The starting design is a 67-residue helical minibinder set against a restriction system protein Mrr-like N-terminal domain-containing protein from unclassified Bacillota. The target sequence may represent a single domain of that protein.

Target: MPIPKYQEMMLPLLRYLSDGEKHTTKELYCYLSIFFNLTEEEVKQKMLNRNHGIFYDRLGWAKLYLQKAKLIESVARSTLKITSRGKEVLEDINLSELSPSFLVQFPEFELFLRKATR

Starting design: QRELTKEEVAKRLRYVFETDRDAIFELAEDVVEYGTEELQEIVDIYMYLQGMGDDEGIEKLIEELEQ

A model of the two together, with the target as the first chain:
């Protein structure tokens, strides 16, 4: 019942995009809410003084990390697609979860973290 | 012109930081469509810092952009 952490969302998000097609952020929200068996109340649960739900916020972080690791890409406003690197990750490993420690192997992600922590 | 400028992104990031942090996601989508790669990277860094709760890093980022 708890809203998943962003680390728990990254692999399901990547797998949803594995067909190689364009998908919208709205499609992702709908899919992942069902995937994690979230109630309407959990999806609508908000942080104090905010208009976004906790789920929406954490999904945004999961998306950011996958993008900076170059596993997915934005192809237009609110529209995402898996990259060839993302497909390779899904093919080579029976992963239960992606993590920042896994993603730092990708130089683009490591560089982003260095820029962001300066 | 519909292209987002450095000044516009700075003003919107300041608004996000000081007033309505949820507005970051609309800005992030807008910079994909209307921003330069440099501005997209700045917004991505903002999102990372906000997620980490690094308010000092956010202030520094916005101040640099405002110059």
């Amino acid at each position: 019942m708890p809203i998943p952490k962003y680390q728990e969302m990254m692999l399901p998000l990547l797998r949803y995009l594995s067909d190689g097609e364009k998908h919208t952020t709205k499609e992702l929200y709908c899919y992942l809410s069902i995937f994690f068996n979230l109630t309407e109340e959990e999806v609508k649960q908000k942080m104090l003084n905010r208009n976004h739900g906790i789920f929406y916020d954490r999904l945004g972080w999961a998306k950011l990390y996958l993008q900076k690791a170059k596993l997915i890409e934005s192809v237009a406003r609110s529209t995402l697609k898996i990259t060839s690197r993302g497909k390779e990750v899904l093919e080579d490993i029976n992963l239960s979860e992606l993590s920042p420690s896994f993603l730092v192997q990708f130089p683009e992600f490591e560089l982003f973290l260095r820029k962001a922590t300066r | 012109q519909r292209e987002l400028t450095k000044e516009e992104v700075a003003k919107r990031l300041r608004y996000v930081f000081e007033t309505d942090r949820d507005a970051i996601f609309e800005l992030a989508e807008d910079v994909v469509e209307y921003g330069t790669e440099e501005l997209q990277e700045i917004v991505d860094i903002y999102m990372y810092l906000q997620g980490m709760g690094d308010d000092e890093g956010i202030e520094k980022l916005i101040e640099e952009l405002e110059q």

All structures and outcomes described here are computational predictions, not laboratory measurements.

The binder rests on the target through helices 2 and 3. On helix 2, D22 hydrogen-bonds to target H52, while F25 lies against target H52, Y56 and D57. Binder E29 pairs with target K63 and engages the target loop at R77 and S78; binder D30 forms a salt bridge with the same R77, and binder V32 meets target S74. On helix 3, E41 and D44 pair with target K68, with E41 also reaching target K115. Binder I45, M47 and Y48 together cover a largely nonpolar target surface comprising L64, Y65, F112, L113, A116 and T117.

Mutations always refer to the binder. Each mutant is made from, and compared with, the template: the best design up to that point.

## Mutant 1

The predicted effect of R21→Y + M47→E is strongly negative. In the template, R21 on helix 2 only grazes target R50, and M47 on helix 3 rests against target L64. The mutant cannot be placed reliably on the target, so its contacts are unknown. Either the lost positive charge or the acid introduced beside a leucine could be responsible. The starting design remains the template.

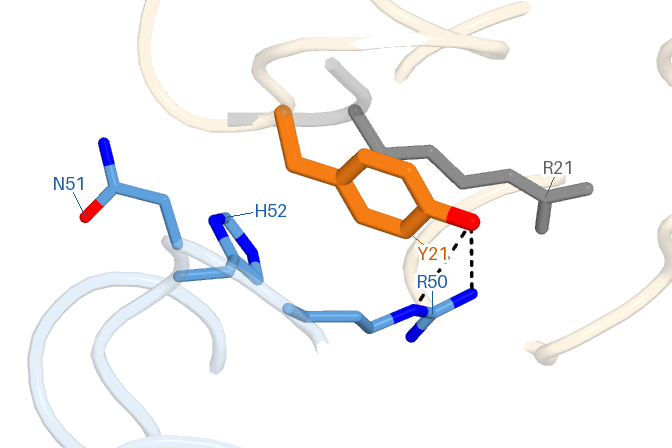
R21→Y near target R50, N51 and H52, with the old side chain in gray, the new one in orange and target residues in blue. Each close-up shows one of several predicted models, with close polar atoms joined by dashes; a bond that most other predictions lack is treated as absent in the text.

## Mutant 2

D22→N + F25→I is predicted to weaken binding greatly and is not kept. These helix 2 positions originally share target H52: D22 hydrogen-bonds to it, and the F25 ring extends from it to target Y56 and D57. No dependable bound arrangement emerges for the mutant. Neutralizing the aspartate while replacing a flat ring with a shorter, branched side chain may loosen this whole patch.

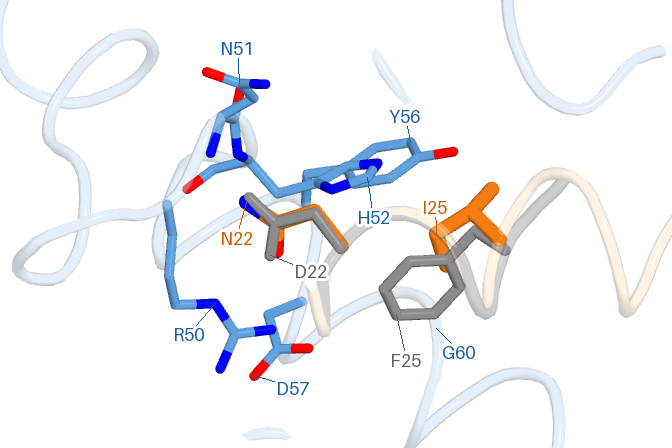
D22→N + F25→I, overlaid on the template's pose, with target R50, N51, H52, Y56 and D57.

## Mutant 3

With M47→E + G51→H, predicted binding is improved. G51 on helix 3 has no side chain and scarcely reaches target W61, whereas histidine lies against both W61 and target D57. Binder E47 retains only a trace of methionine's contact with target L64, and binder V32 gains contact with target A76. Filling the space beside the tryptophan with a ring is a plausible source of the gain, although the two mutations are not separated. Both enter the template.

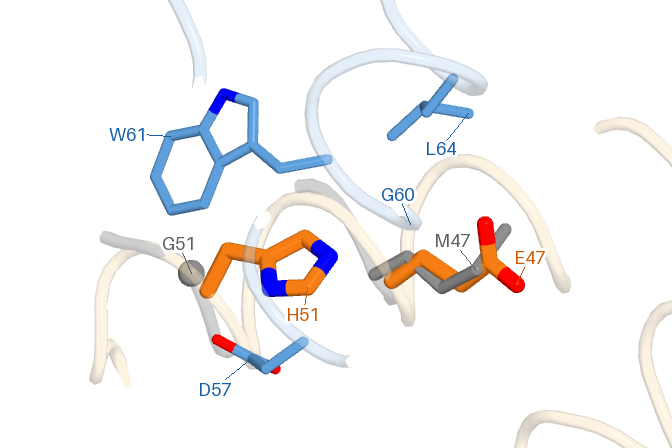
M47→E + G51→H beside target D57, G60, W61 and L64.

## Mutant 4

R21→Y + H51→Q comes out far behind in the prediction and is dropped. It replaces the arginine that brushes target R50 and exchanges the ring lying on target D57 and W61 for a flexible amide. Glutamine may cover a tryptophan less well than histidine does, but the mutant's placement is too uncertain to show this, and either mutation could account for the loss.

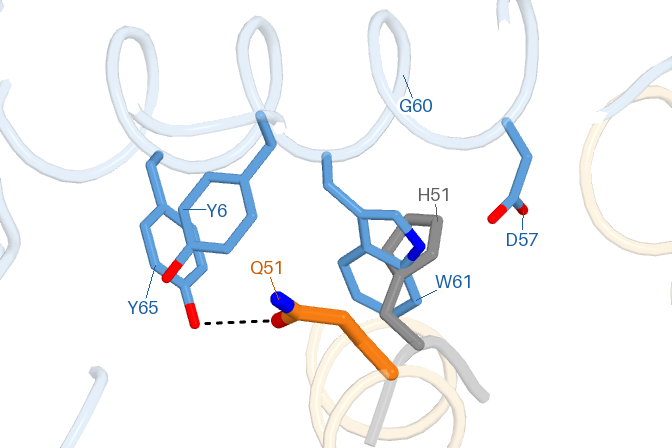
H51→Q with target Y6, D57, G60, W61 and Y65.

## Mutant 5

E29→T + I45→L is predicted to be very harmful, leaving the template as it is. There, E29 on helix 2 forms a salt bridge with target R77 and a hydrogen bond with target S78, while I45 on helix 3 fits against target F112 and A116. The mutant has no well-defined position on the target. Threonine lacks glutamate's charge and reach, and leucine branches differently from isoleucine, so both helices may be disturbed.

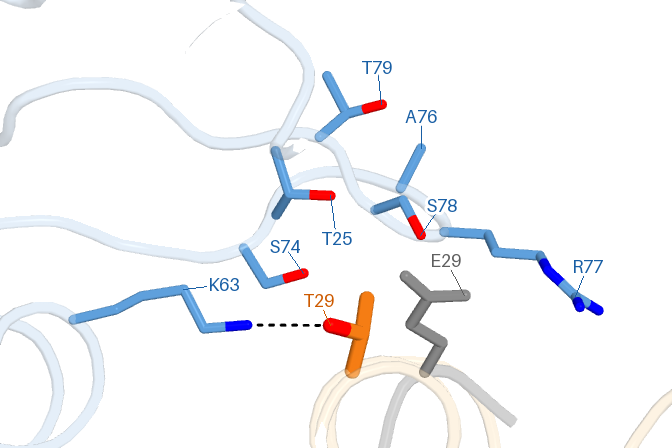
E29→T near target K63, S74, A76, R77 and S78.

## Mutant 6

Predicted binding is sharply reduced by E33→V + H51→I, and neither mutation is retained. Binder E33 on helix 2 originally leans on target R77, and binder H51 on target D57 and W61. Both become β-branched aliphatic residues, which may lack the reach or flat shape these sites suit. The modelled complex is too uncertain to reveal any new contacts.

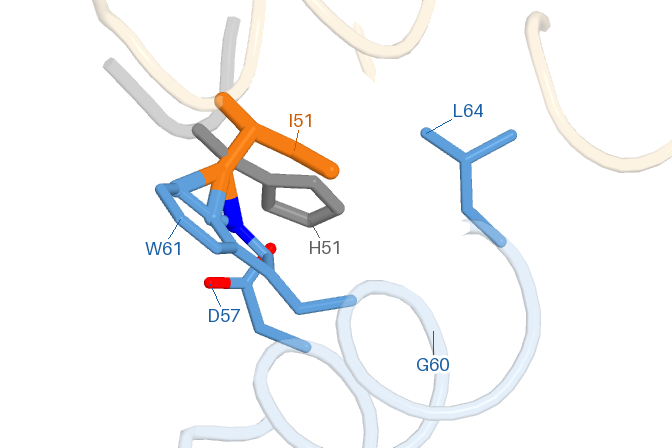
H51→I beside target D57, G60, W61 and L64.

## Mutant 7

For E26→Q + E47→D, the predicted effect is strongly negative. The direct contacts do little to explain it: binder position 26 skims target R77 before and after, and position 47 remains in marginal contact with target L64, now also grazing target W61.

Larger differences appear elsewhere. Binder D22 loses a hydrogen bond to target H52, binder H51 leaves target D57, and binder M52 leaves target W61. A new salt bridge from binder E33 to target R77 and a hydrogen bond from H51 to W61 apparently do not compensate. Aspartate's low helix propensity may contribute. The template stands.

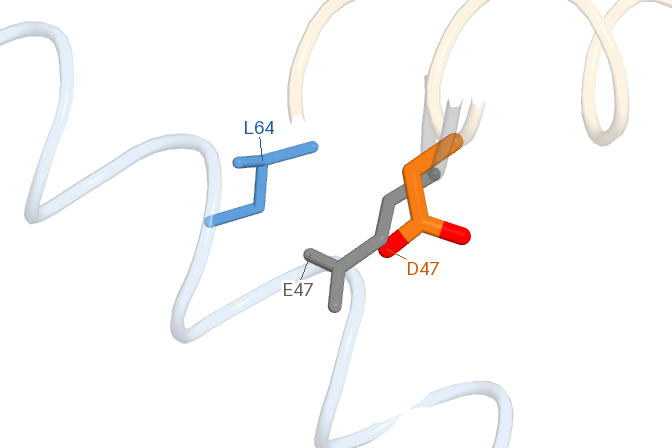
E47→D next to target L64.

## Mutant 8

T19→E + H51→G is predicted to weaken binding and is set aside. T19 on helix 1 has no consistent target contact, and glutamate there only just reaches target R50. Restoring glycine at position 51 gives up the packing against target D57 and most of that against target W61. Binder D20 and R21 gain hydrogen bonds to target N51 and R50, respectively, while binder D22 and F25 lose interactions with target H52. The result fits a useful role for the histidine, though T19→E may share the blame.

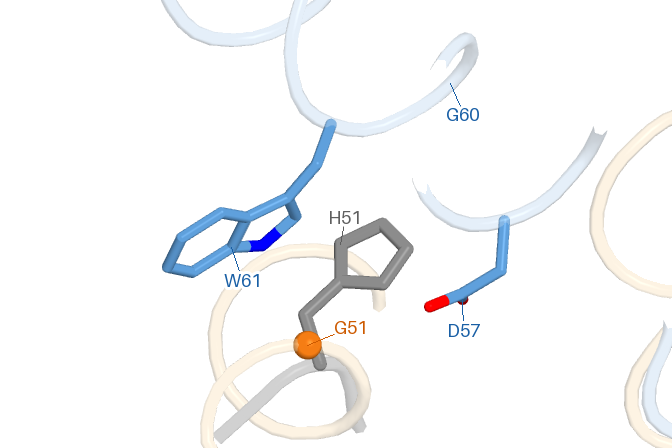
H51→G with target D57, G60 and W61.

## Mutant 9

E29→Q + E41→V falls far behind the template in the prediction and is not adopted. Both mutations remove acids that face basic target residues: E29 on helix 2 pairs with target R77, and E41 on helix 3 with target K68 and K115. Glutamine can still hydrogen-bond, but neither replacement can form a salt bridge. Lost charge complementarity is a likely cause, although no trustworthy bound structure is available to check it.

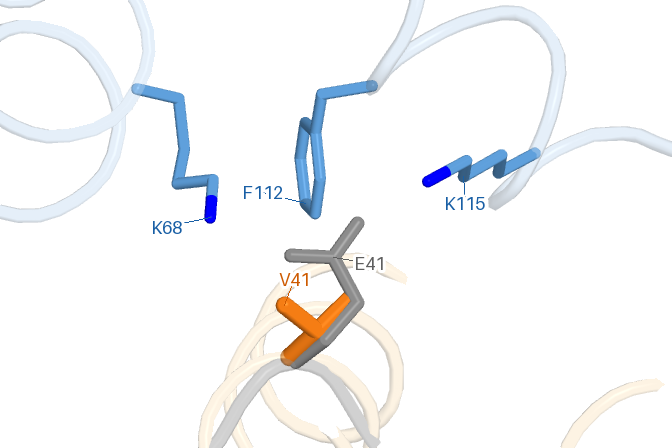
E41→V, overlaid on the template's pose, with target K68, F112 and K115.

## Mutant 10

On its own, R21→Y is predicted to be very harmful. Tyrosine sits against target R50, which arginine only grazes, so added contact does not ensure a better design. Elsewhere, binder V32 loses target A76, and binder K60 approaches the similarly charged target R118. These shifts do not clearly explain so large a penalty. The mutation is discarded, and its effect here suggests that it could account for mutants 1 and 4 without help from its partners.

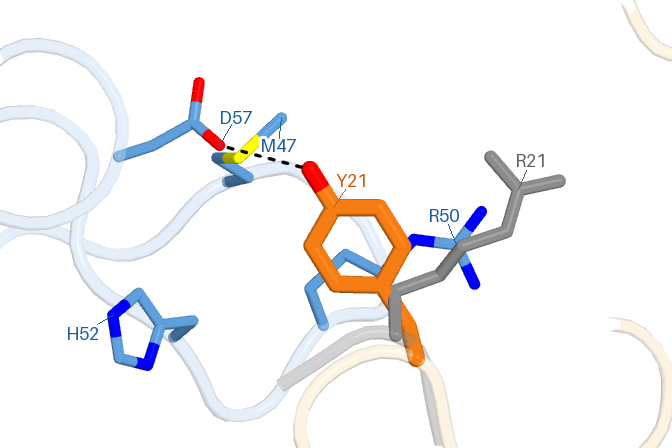
R21→Y among target M47, R50, H52 and D57.

## Mutant 11

With F25→I + D30→Y, predicted binding is greatly reduced, so the template is retained. Isoleucine preserves phenylalanine's contact with target H52, but tyrosine at position 30 trades a salt bridge with target R77 for a glancing touch. Binder E33 picks up a salt bridge with that arginine, binder D22 meets target N51, and binder V32 loses target A76. The missing aspartate may matter, yet F25→I also occurs in mutant 2 and remains a suspect.

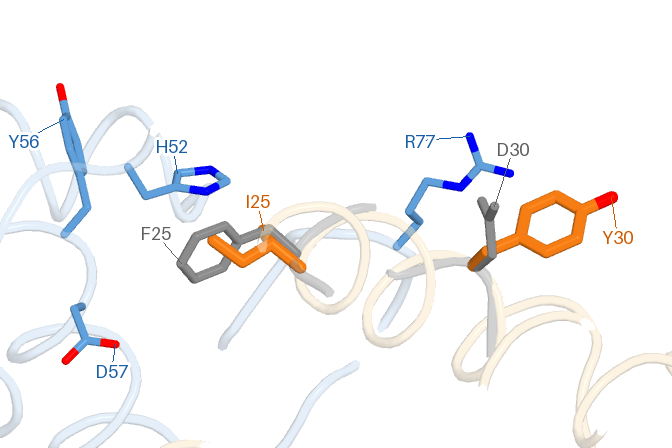
F25→I + D30→Y with target H52, Y56, D57 and R77.

## Mutant 12

G57→R is predicted to strengthen binding. Glycine at this helix 4 position makes no lasting contact, whereas the long arginine side chain lies against target T117 and hydrogen-bonds to its backbone. The benefit probably comes from extending the interface to the end of the target's last helix, where backbone carbonyls tend to be free to accept hydrogen bonds.

Contacts also shift around helix 2. Binder D20 and R21 gain hydrogen bonds to target N51 and R50, binder D22 and F25 lose interactions with target H52, and binder V32 leaves target A76. The mutation joins the template.

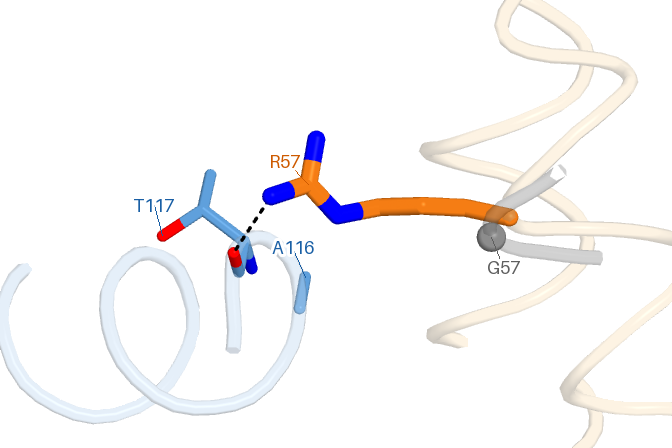
G57→R beside target A116 and T117.

## Mutant 13

The predicted effect of Q50→E is negative. Neutral Q50 on helix 3 rests on target H52, whereas glutamate places a negative charge near target D57. Because the two side chains are almost the same size, repulsion is the simplest interpretation. Binder D20 and R21 also lose contacts with the target loop at R50 and N51, and gains elsewhere, including a salt bridge from binder E33 to target R77, do not make up the difference. The template keeps glutamine.

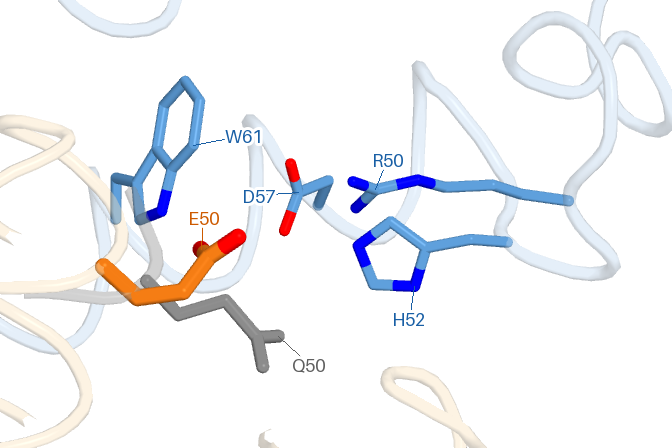
Q50→E near target R50, H52, D57 and W61.

## Mutant 14

F25→Y + V32→F comes out ahead in the prediction. Binder F25 touches target Y56 and G60 in the template; tyrosine keeps the Y56 contact and adds a hydrogen bond to target D57. Farther along helix 2, V32 reaches only target S74, while phenylalanine spreads across target S74, V75, A76 and R77. Binder D22 also gains a salt bridge to target R50 and a hydrogen bond to the backbone of target N51, replacing contacts made by binder D20 and R21. The added hydroxyl and the broader coverage of the strand could each help, and both mutations are carried forward.

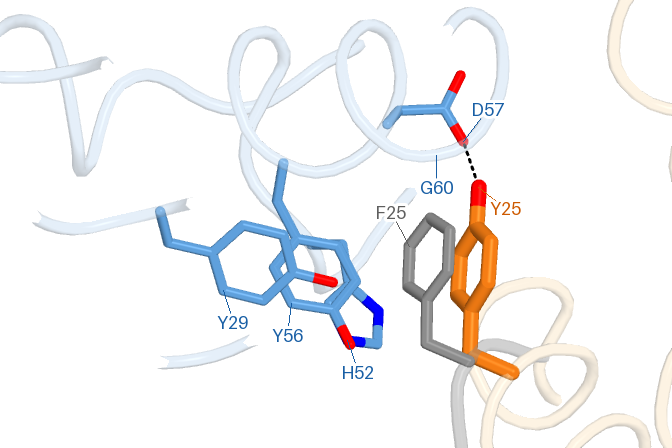
F25→Y with target Y29, H52, Y56, D57 and G60.

## Mutant 15

Predicted binding is essentially unchanged by H51→F. Phenylalanine keeps histidine's contacts with target D57 and W61 and extends to target G60 and L64, while binder E47 loses its contact with L64. The site appears to accept either ring, suggesting that shape matters more here than histidine's polar atoms. Histidine stays in the template.

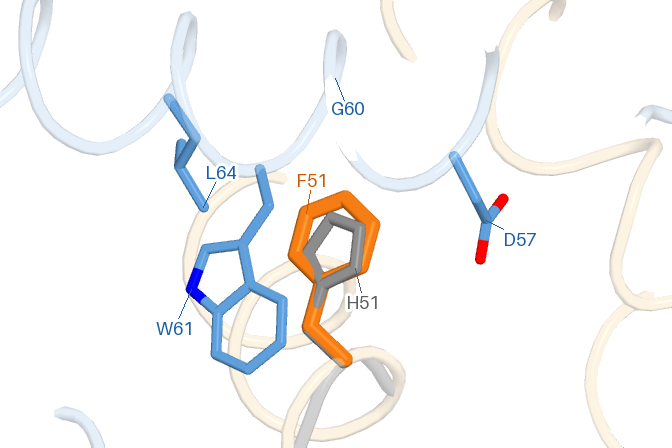
H51→F beside target D57, G60, W61 and L64.

## Mutant 16

Y25→Q + E29→L is predicted to be harmful and is not taken forward. Glutamine still touches target Y56 but does not reproduce tyrosine's hydrogen bond to target D57. Leucine likewise stays against target R77 and S78, without glutamate's hydrogen bond to the S78 backbone. Contact alone seems insufficient along this polar stretch, although the cost cannot be divided between the mutations.

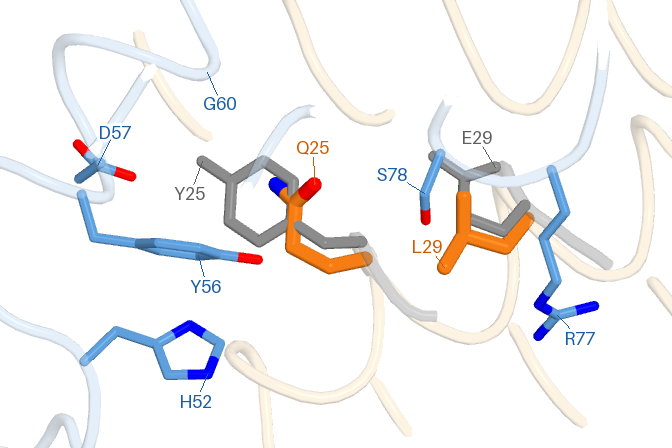
Y25→Q + E29→L with target H52, Y56, D57, R77 and S78.

## Mutant 17

Y25→M comes out behind in the prediction. Methionine maintains contact with target Y56 but loses the hydrogen bond to target D57. Nearby, binder D22 loses its salt bridge to target R50 and its hydrogen bonds to the backbone of target N51 and H52. The rigid, hydroxyl-bearing ring may therefore both engage D57 and hold the start of helix 2 against this loop. The template keeps tyrosine.

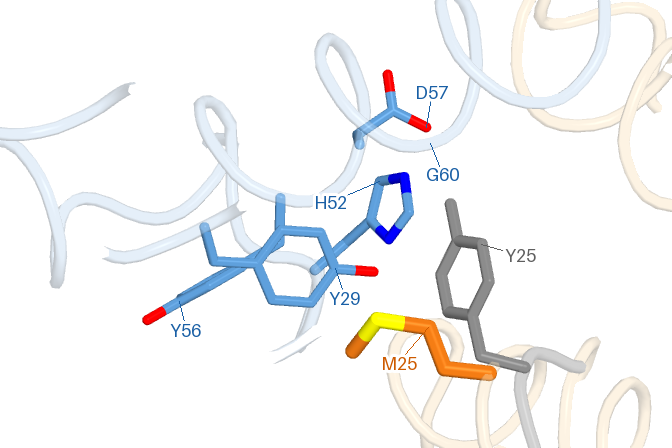
Y25→M with target Y29, H52, Y56, D57 and G60.

## The final design

The best design is mutant 14, which carries F25→Y + V32→F + M47→E + G51→H + G57→R. It comes out far ahead of the starting design in the prediction, and its interface is modelled with confidence.

Final design: QRELTKEEVAKRLRYVFETDRDAIYELAEDVFEYGTEELQEIVDIYEYLQHMGDDERIEKLIEELEQ

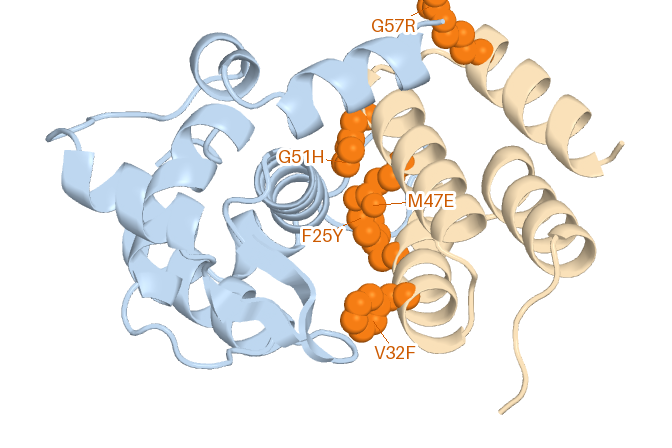
The final complex, with the target in pale blue, the binder in pale orange and side chains that differ from the start as orange spheres.

## What the target wants from a binder

On helix 2, the predictions favor aromatic rings interspersed with acids. Binder Y25 contacts target Y56 and hydrogen-bonds to target D57, and binder F32 covers the target from S74 to R77, although its contribution is never isolated. Binder D22 holds the target loop from R50 to H52, while binder E29, D30 and E33 gather around target R77.

On helix 3, the favored arrangement pairs binder E41 and D44 with target K68 and places the hydrophobic side chains of binder I45 and Y48 around target F112 and A116. A ring at binder position 51, either histidine or phenylalanine, lies on target W61 alongside binder M52. On helix 4, arginine at position 57 is predicted to be helpful in its own right, reaching the backbone of target T117.

The predictions disfavor tyrosine at binder position 21, methionine in place of binder Y25, and glutamate at binder position 50, close to target D57. Less directly, paired mutations argue against isoleucine at binder position 25, shortening binder E47 to aspartate, losing the ring at binder position 51, and removing the acids that face target R50, K68 and R77.